Designing a minibinder against the sulfurtransferase subunit TusB

The target was sulfurtransferase complex subunit TusB from Oceanospirillales, with this sequence: MLHIINKSLTSSDALKRCLALTQPGAALLLIEDAVYNCIPNSPGYELLLQHSEAVSLYALTEDLEARGLERLVADPFQRVDYPGFVTLTEQHSKSLSWG

The starting design was an 80-residue minibinder: DIEEIEEEYKKERKKLKKKGKKIVARYEAKAAAAAAAGDPEAAAEIRAEIKKDIMSYAKQMNILSDYYEEMLAEARARQQ

In silico complex, binder last:
Amino acid sequence: MLHIINKSLTSSDALKRCLALTQPGAALLLIEDAVYNCIPNSPGYELLLQHSEAVSLYALTEDLEARGLERLVADPFQRVDYPGFVTLTEQHSKSLSWG
Amino acid sequence: DIEEIEEEYKKERKKLKKKGKKIVARYEAKAAAAAAAGDPEAAAEIRAEIKKDIMSYAKQMNILSDYYEEMLAEARARQQ
């Protein structure tokens, strides 16, 4: 299962709702304003870190660059570009969007 | 019956993945053109367009999965 999240923790319950349904082996891809959750010491980062052993965590490079965050993204987040986004959708049987 | 449904799903999924390759090829061609032009507004427009296409592709993949999951569930129920 690929989970695609486009809201920050402070603007929506989307991340919390997603994590409540996430199964081991899922991937979470943060896009748009959700990429702020990749930044250390944010509330979203701490919440996602608690799930990082079971879930693969990704952030879209294009959205990080648009916000000036590319150098601030910390482990365990992996960066993916648009070809990587397509690959993620193909590696999972379904993709769900949370907003 | 179940094996036939699974093989049909694999075949249809492979056909749909060809659309994914087209999205990647289109993105690369447009990004290269925008970079050569030095046009940041064009690059931002390309990013928005491609993201929309990938989201549509993901929805198409979901529809395919949901259809075959329903067919498999019905087939398995008949075999119980």

All structures and changes in binding described here were predicted by computer, and none was measured.

Mutant 1. G20R with I54Y sent predicted binding sharply downward from the starting design. The binder's I54, on helix 2, had rested against the target's Y82, F85 and V86, while G20, on helix 1, had only grazed V86 and E90. The mutant could not be placed on the target with confidence, so its contacts were unknown. Both swaps added bulk near target V86, which made crowding a plausible cause, and neither was kept.

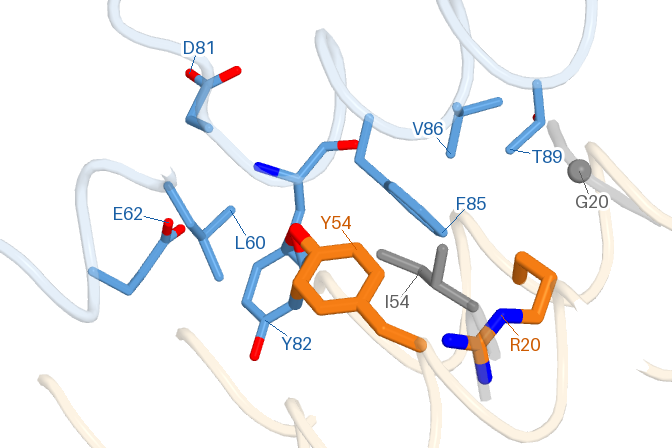
I54Y and G20R near target Y82, F85 and V86, with old side chains in gray, new ones in orange and target residues in blue. Each close-up shows one of several predicted models, with close polar atoms joined by dashes; some don't hold up in repeat predictions, and the text doesn't count them.

Mutant 2. With A58L and D66E, the modelled interaction lost strength against the starting design. On helix 2, leucine extended the alanine's contact with target T89 to I4 and S95, but the longer E66 gave up the aspartate's salt bridge to target K94. The binder's M55 also left I4, and its N62 left K94. Either the broken charge pair or an oversized leucine could have been responsible. Both swaps were dropped.

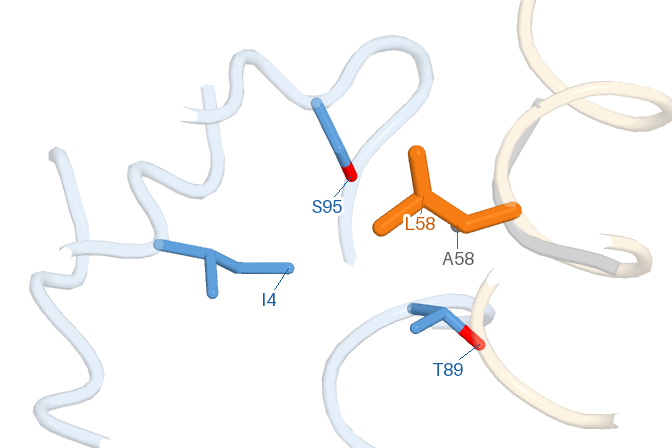
A58L beside target I4, T89 and S95.

Mutant 3. After A35R and A43V, predicted affinity increased. Neither position, on helix 1 and helix 2 respectively, touched the target steadily before or after, but the binder's R47 gained a salt bridge to target E65. The effect may have been indirect, perhaps through how the helices sat together, and could not be assigned to either swap. This mutant became the best design so far.

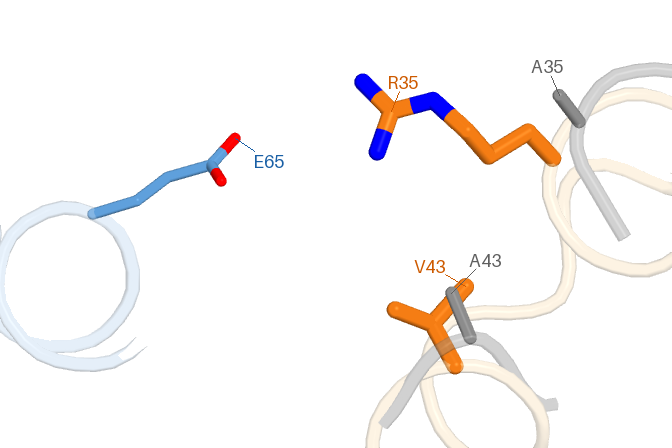
A35R and A43V, shown with target E65.

Mutant 4. Computed binding for R13I was weaker than for the best design so far. From helix 1, the arginine had donated a hydrogen bond to the backbone of target E90. Isoleucine, shorter and nonpolar, could not do this and made no lasting contact. Losing that reach probably hurt, despite a new contact between the binder's K51 and target L60. R13 stayed.

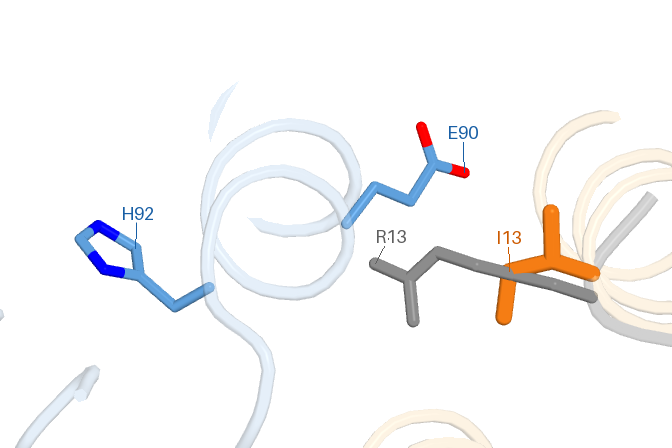
R13I near target E90 and H92.

Mutant 5. Under E28L and K51N, the predicted interface became neither stronger nor weaker. The binder's K51, on helix 2, had formed salt bridges with target E32 and D63 and leaned on Y82. Asparagine hydrogen-bonded to the same acids, suggesting that a neutral polar group could stand in for the charge. Position 28, on helix 1, merely went from brushing target P83 to brushing Y82. Neither swap was adopted.

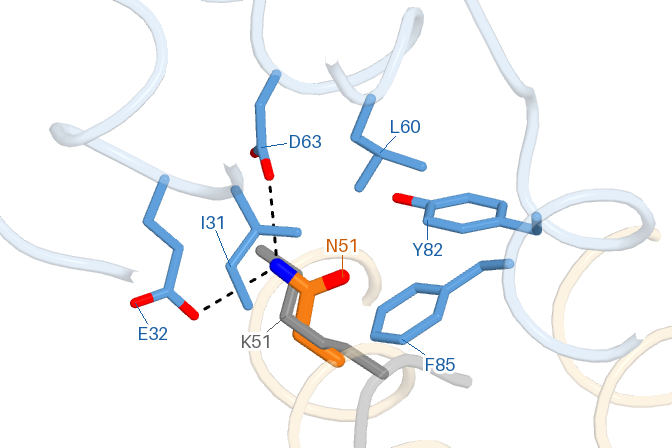
K51N among target E32, D63 and Y82.

Mutant 6. The result for M61W was improved predicted binding. The methionine, on helix 2, had scarcely reached target T89, E90 and S93, whereas tryptophan lay against them. The binder's Y57 also settled onto V86 and T89, and its S65 onto K94. The broad indole ring probably covered an underused surface, outweighing the loss of R13's hydrogen bond and of A58's contact with T89. M61W joined the best design so far.

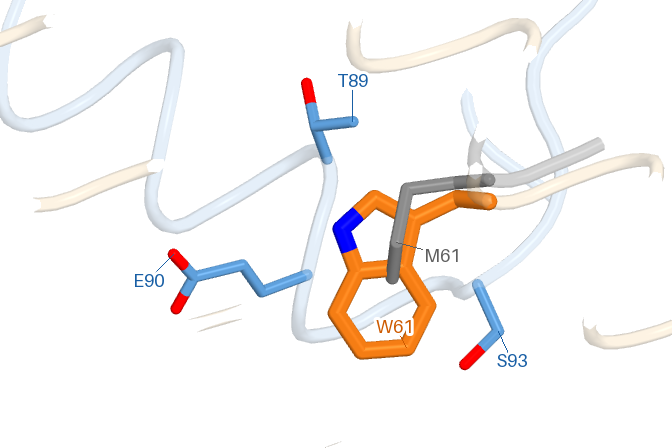
M61W beside target T89, E90 and S93.

Mutant 7. K51W with Y57N drove predicted binding steeply downward. Tryptophan traded the lysine's salt bridges for packing against target I31, Y82 and F85. Farther along helix 2, Y57 had covered target V86, T89 and E90 and hydrogen-bonded to E90, but asparagine only skimmed T89. The binder's W61 lost its hold on T89 too. Removing the ring at 57 was a likely cause, although the bulky W51 may have shared the blame. Both were discarded.

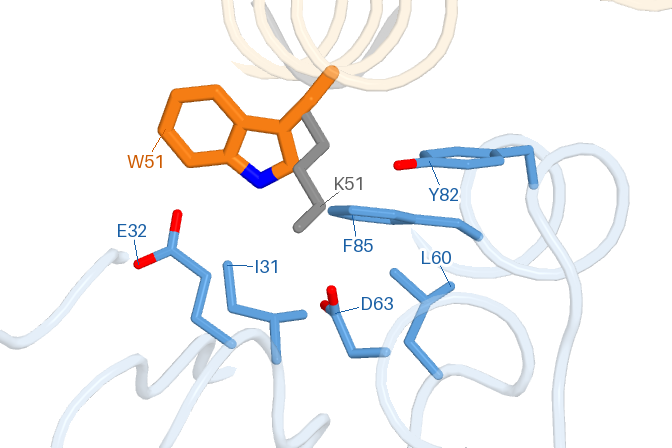
K51W among target I31, E32, D63, Y82 and F85.

Mutant 8. With G20N and I54V, the modelled interaction kept roughly the strength of the best design so far. Valine met target Y82, F85 and V86 just as isoleucine had, so a smaller branched side chain appeared sufficient. N20 hardly touched V86. Elsewhere, the binder's Y27 gained a hydrogen bond to target E62 while its R47 came away from Y82. The pair was not carried forward.

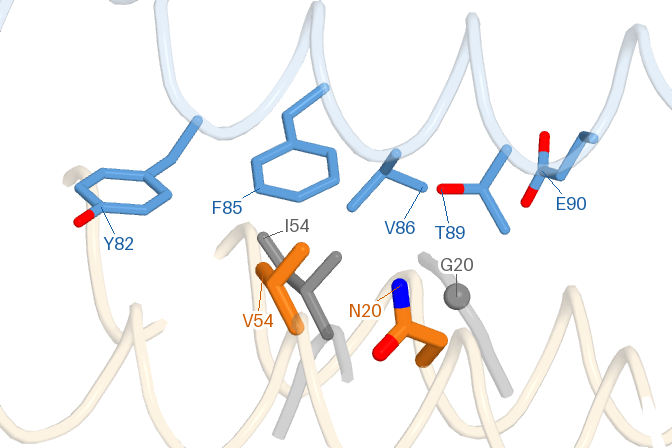
I54V and G20N near target Y82, F85 and V86.

Mutant 9. After W61Y and M71R, predicted affinity stayed put. Tyrosine still covered target T89 and E90, though not S93, suggesting that another large aromatic ring could serve at 61. Position 71, on helix 2, remained off the interface. The binder's R13 recovered its hydrogen bond to the E90 backbone, while its E69 lost a salt bridge to K94. The design retained W61 and M71.

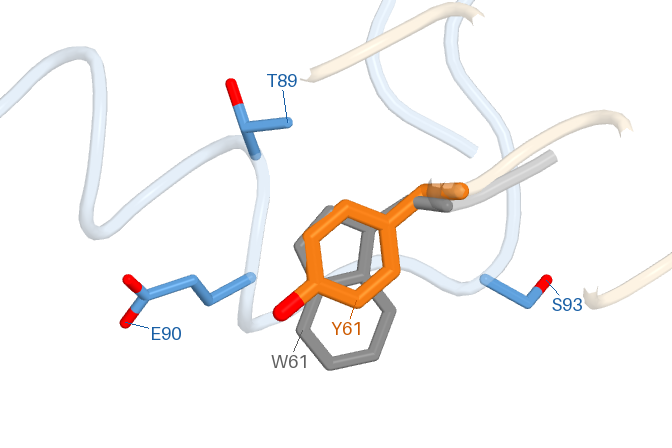
W61Y beside target T89, E90 and S93.

Mutant 10. Computed binding for K51R was level with the best design so far. Arginine preserved the salt bridges to target E32 and D63 and added a hydrogen bond to Y82. However, the binder's R47 lost its backbone hydrogen bond to Y82, and W61 slipped off S93. Gains and losses may have cancelled, and lysine stayed.

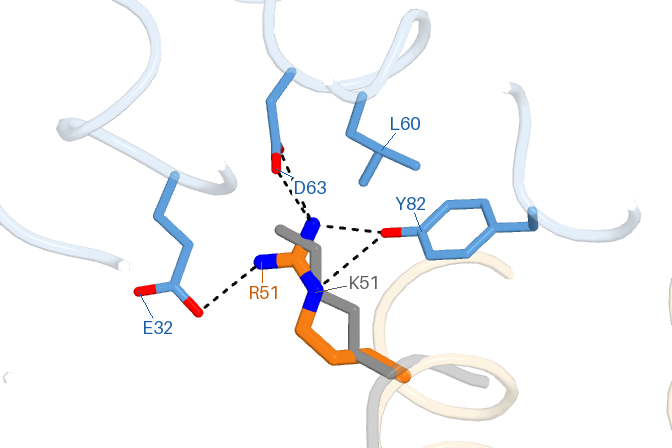
K51R among target E32, D63 and Y82.

Mutant 11. Under K51R and S65A, the modelled interface again held about the same strength. R51 paired with the same acids and also touched target I31. On helix 2, alanine could not make the serine's hydrogen bond to the target's S93 backbone, but it still rested on K94. Since K51R alone had been neutral, the serine's hydroxyl seemed dispensable. Neither swap was kept.

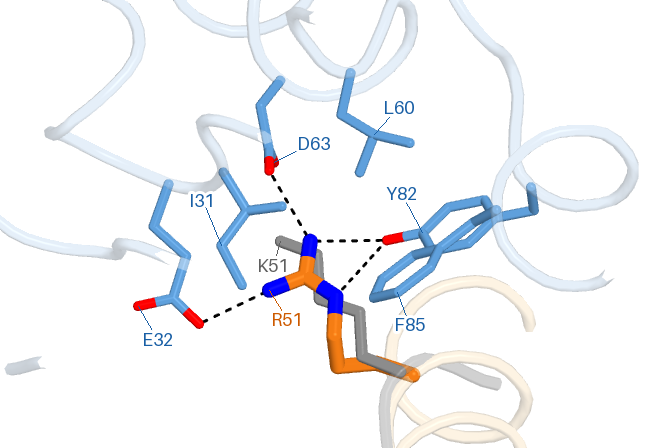
K51R beside target I31, E32, D63 and Y82.

Mutant 12. K51F with Y57F left predicted binding essentially unaffected. F51 exchanged the salt bridges for nonpolar contact with target I31, Y82 and F85. F57 lost the hydrogen bond to target E90 but still covered V86, T89 and E90. Set beside mutant 7, this suggested that the ring at 57 mattered more than its hydroxyl, and that 51 could do without a charge. The best design so far was unchanged.

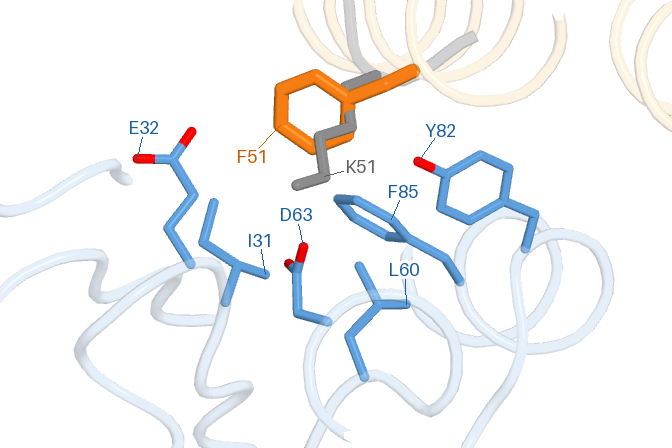
K51F among target I31, Y82 and F85.

Mutant 13. R47Q with E69T moved predicted binding in no clear direction. Glutamine still lay against target E62 and Y82, but lacked the arginine's salt bridge to E65 and its backbone hydrogen bond to Y82. Near the far end of helix 2, threonine lost the glutamate's salt bridge to target K94. These outlying charge pairs probably contributed little, as is common when water competes for them. The swaps were set aside.

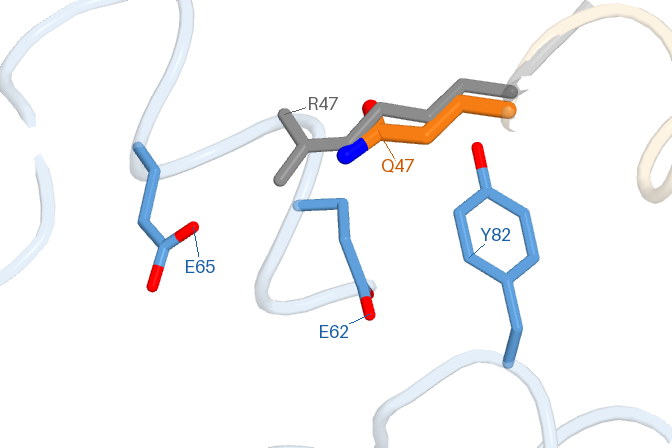
R47Q near target E62, E65 and Y82.

Mutant 14. With I54V and A58V, the modelled interaction gained strength over the best design so far. V54 maintained contact with target Y82, F85 and V86. One helical turn away, A58 had only brushed T89 and S95, whereas V58 nestled against I4, F85 and T89. The binder's Y27 and E28 gained contact with target P83, while R47 left Y82 and K51 lost its salt bridge to D63. I54V had appeared in the neutral mutant 8, which pointed toward better hydrophobic filling at 58, though the valines may have worked together. Both were carried forward.

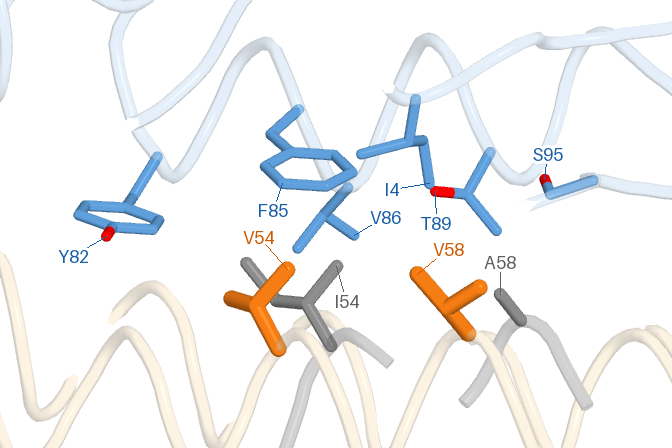
I54V and A58V against target I4, Y82, F85, V86 and T89.

Mutant 15. After I50F, predicted affinity decreased. The isoleucine, on helix 2, had sat against target Y82, but phenylalanine made only glancing contact. The binder's R47 returned to Y82 without making up the difference. The larger, flat ring presumably fitted this spot less well than a branched aliphatic side chain, so I50 stayed.

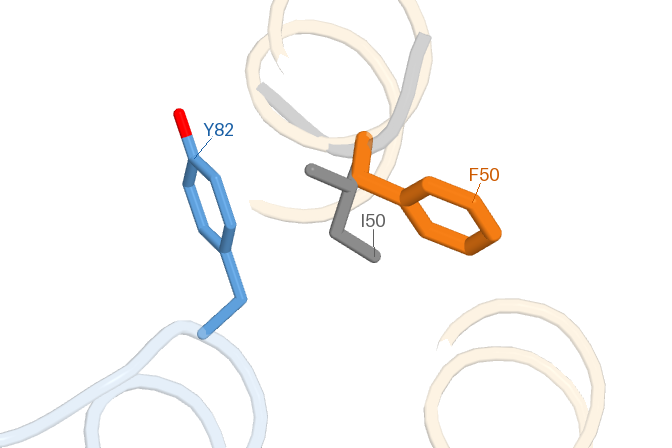
I50F beside target Y82.

Mutant 16. Computed binding for V24A with N62L was far weaker than for the best design so far. On helix 1, alanine kept the valine's contact with target P83 but no longer reached V86. On helix 2, leucine touched target S95 and L96 but could not replace the asparagine's hydrogen bond to the S95 backbone. The binder's Y27 also left Y82, and its K51 lost the salt bridge to E32. Lost packing and lost hydrogen bonding were both plausible causes, and neither swap was kept.

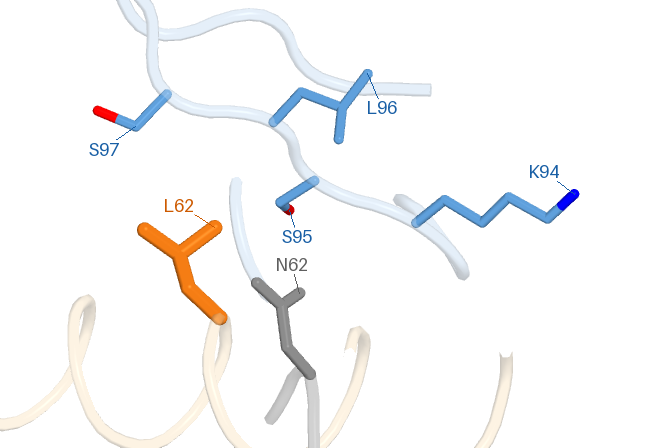
N62L beside target K94, S95, L96 and S97.

Mutant 17. Under R47Q alone, the predicted interface was about as strong as before. Glutamine stayed against target E62 and gave up the salt bridge to E65. As in mutant 13, that bridge seemed to count for little, which made it a doubtful explanation for the gain in mutant 3. R47 was retained.

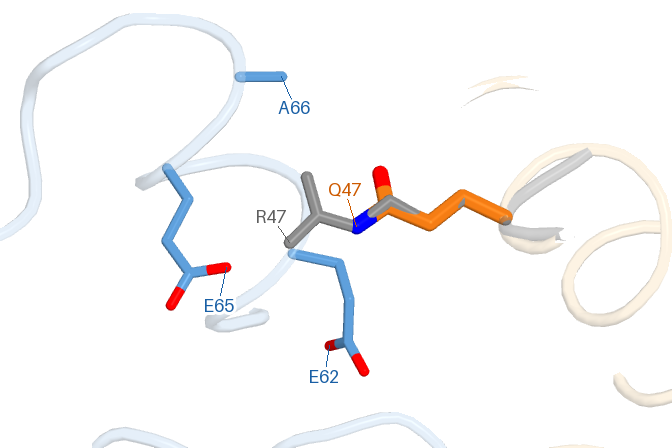
R47Q near target E62, E65 and A66.

The best design overall was mutant 14, which carried A35R, A43V, I54V, A58V and M61W and was predicted to bind far better than the starting design.

Its sequence was: DIEEIEEEYKKERKKLKKKGKKIVARYEAKAAAARAAGDPEAVAEIRAEIKKDVMSYVKQWNILSDYYEEMLAEARARQQ

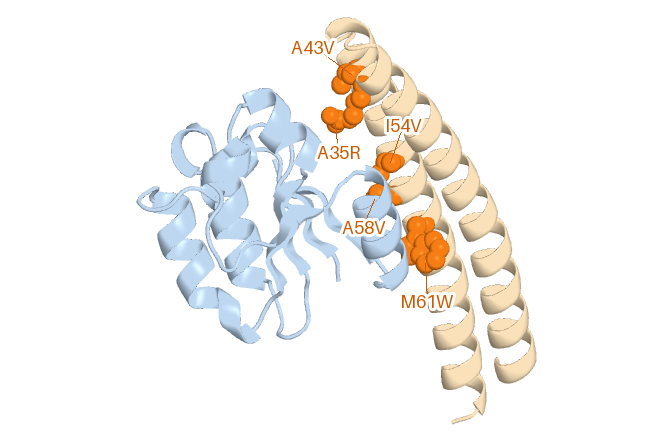
The final complex, with the target in pale blue, the binder in pale orange and side chains that differ from the start as orange spheres.

The predictions favored a binder that covered the target's Y82, P83, F85, V86, T89 and E90 with well-fitted side chains. Compact, branched hydrophobic residues suited the core: valine at binder positions 24 and 58, isoleucine at 50, and valine or isoleucine at 54. Aromatic rings suited 57 (tyrosine or phenylalanine) and 61 (tryptophan or tyrosine), while Y27 covered target Y82 and P83. At the edge, the favored design had N62 hydrogen-bonded to the target's S95 backbone and D66 paired with K94, though neither was tested alone. Binder positions 47, 51, 65 and 69 were more forgiving, and their polar contacts could be lost at little predicted cost.

The predictions argued against phenylalanine at 50 and isoleucine in place of R13. With less certainty, because these swaps came in pairs, they also disfavored large residues at 20 and 54, leucine at 58 or 62, glutamate at 66, tryptophan at 51, and shrinking the side chains at 24 or 57.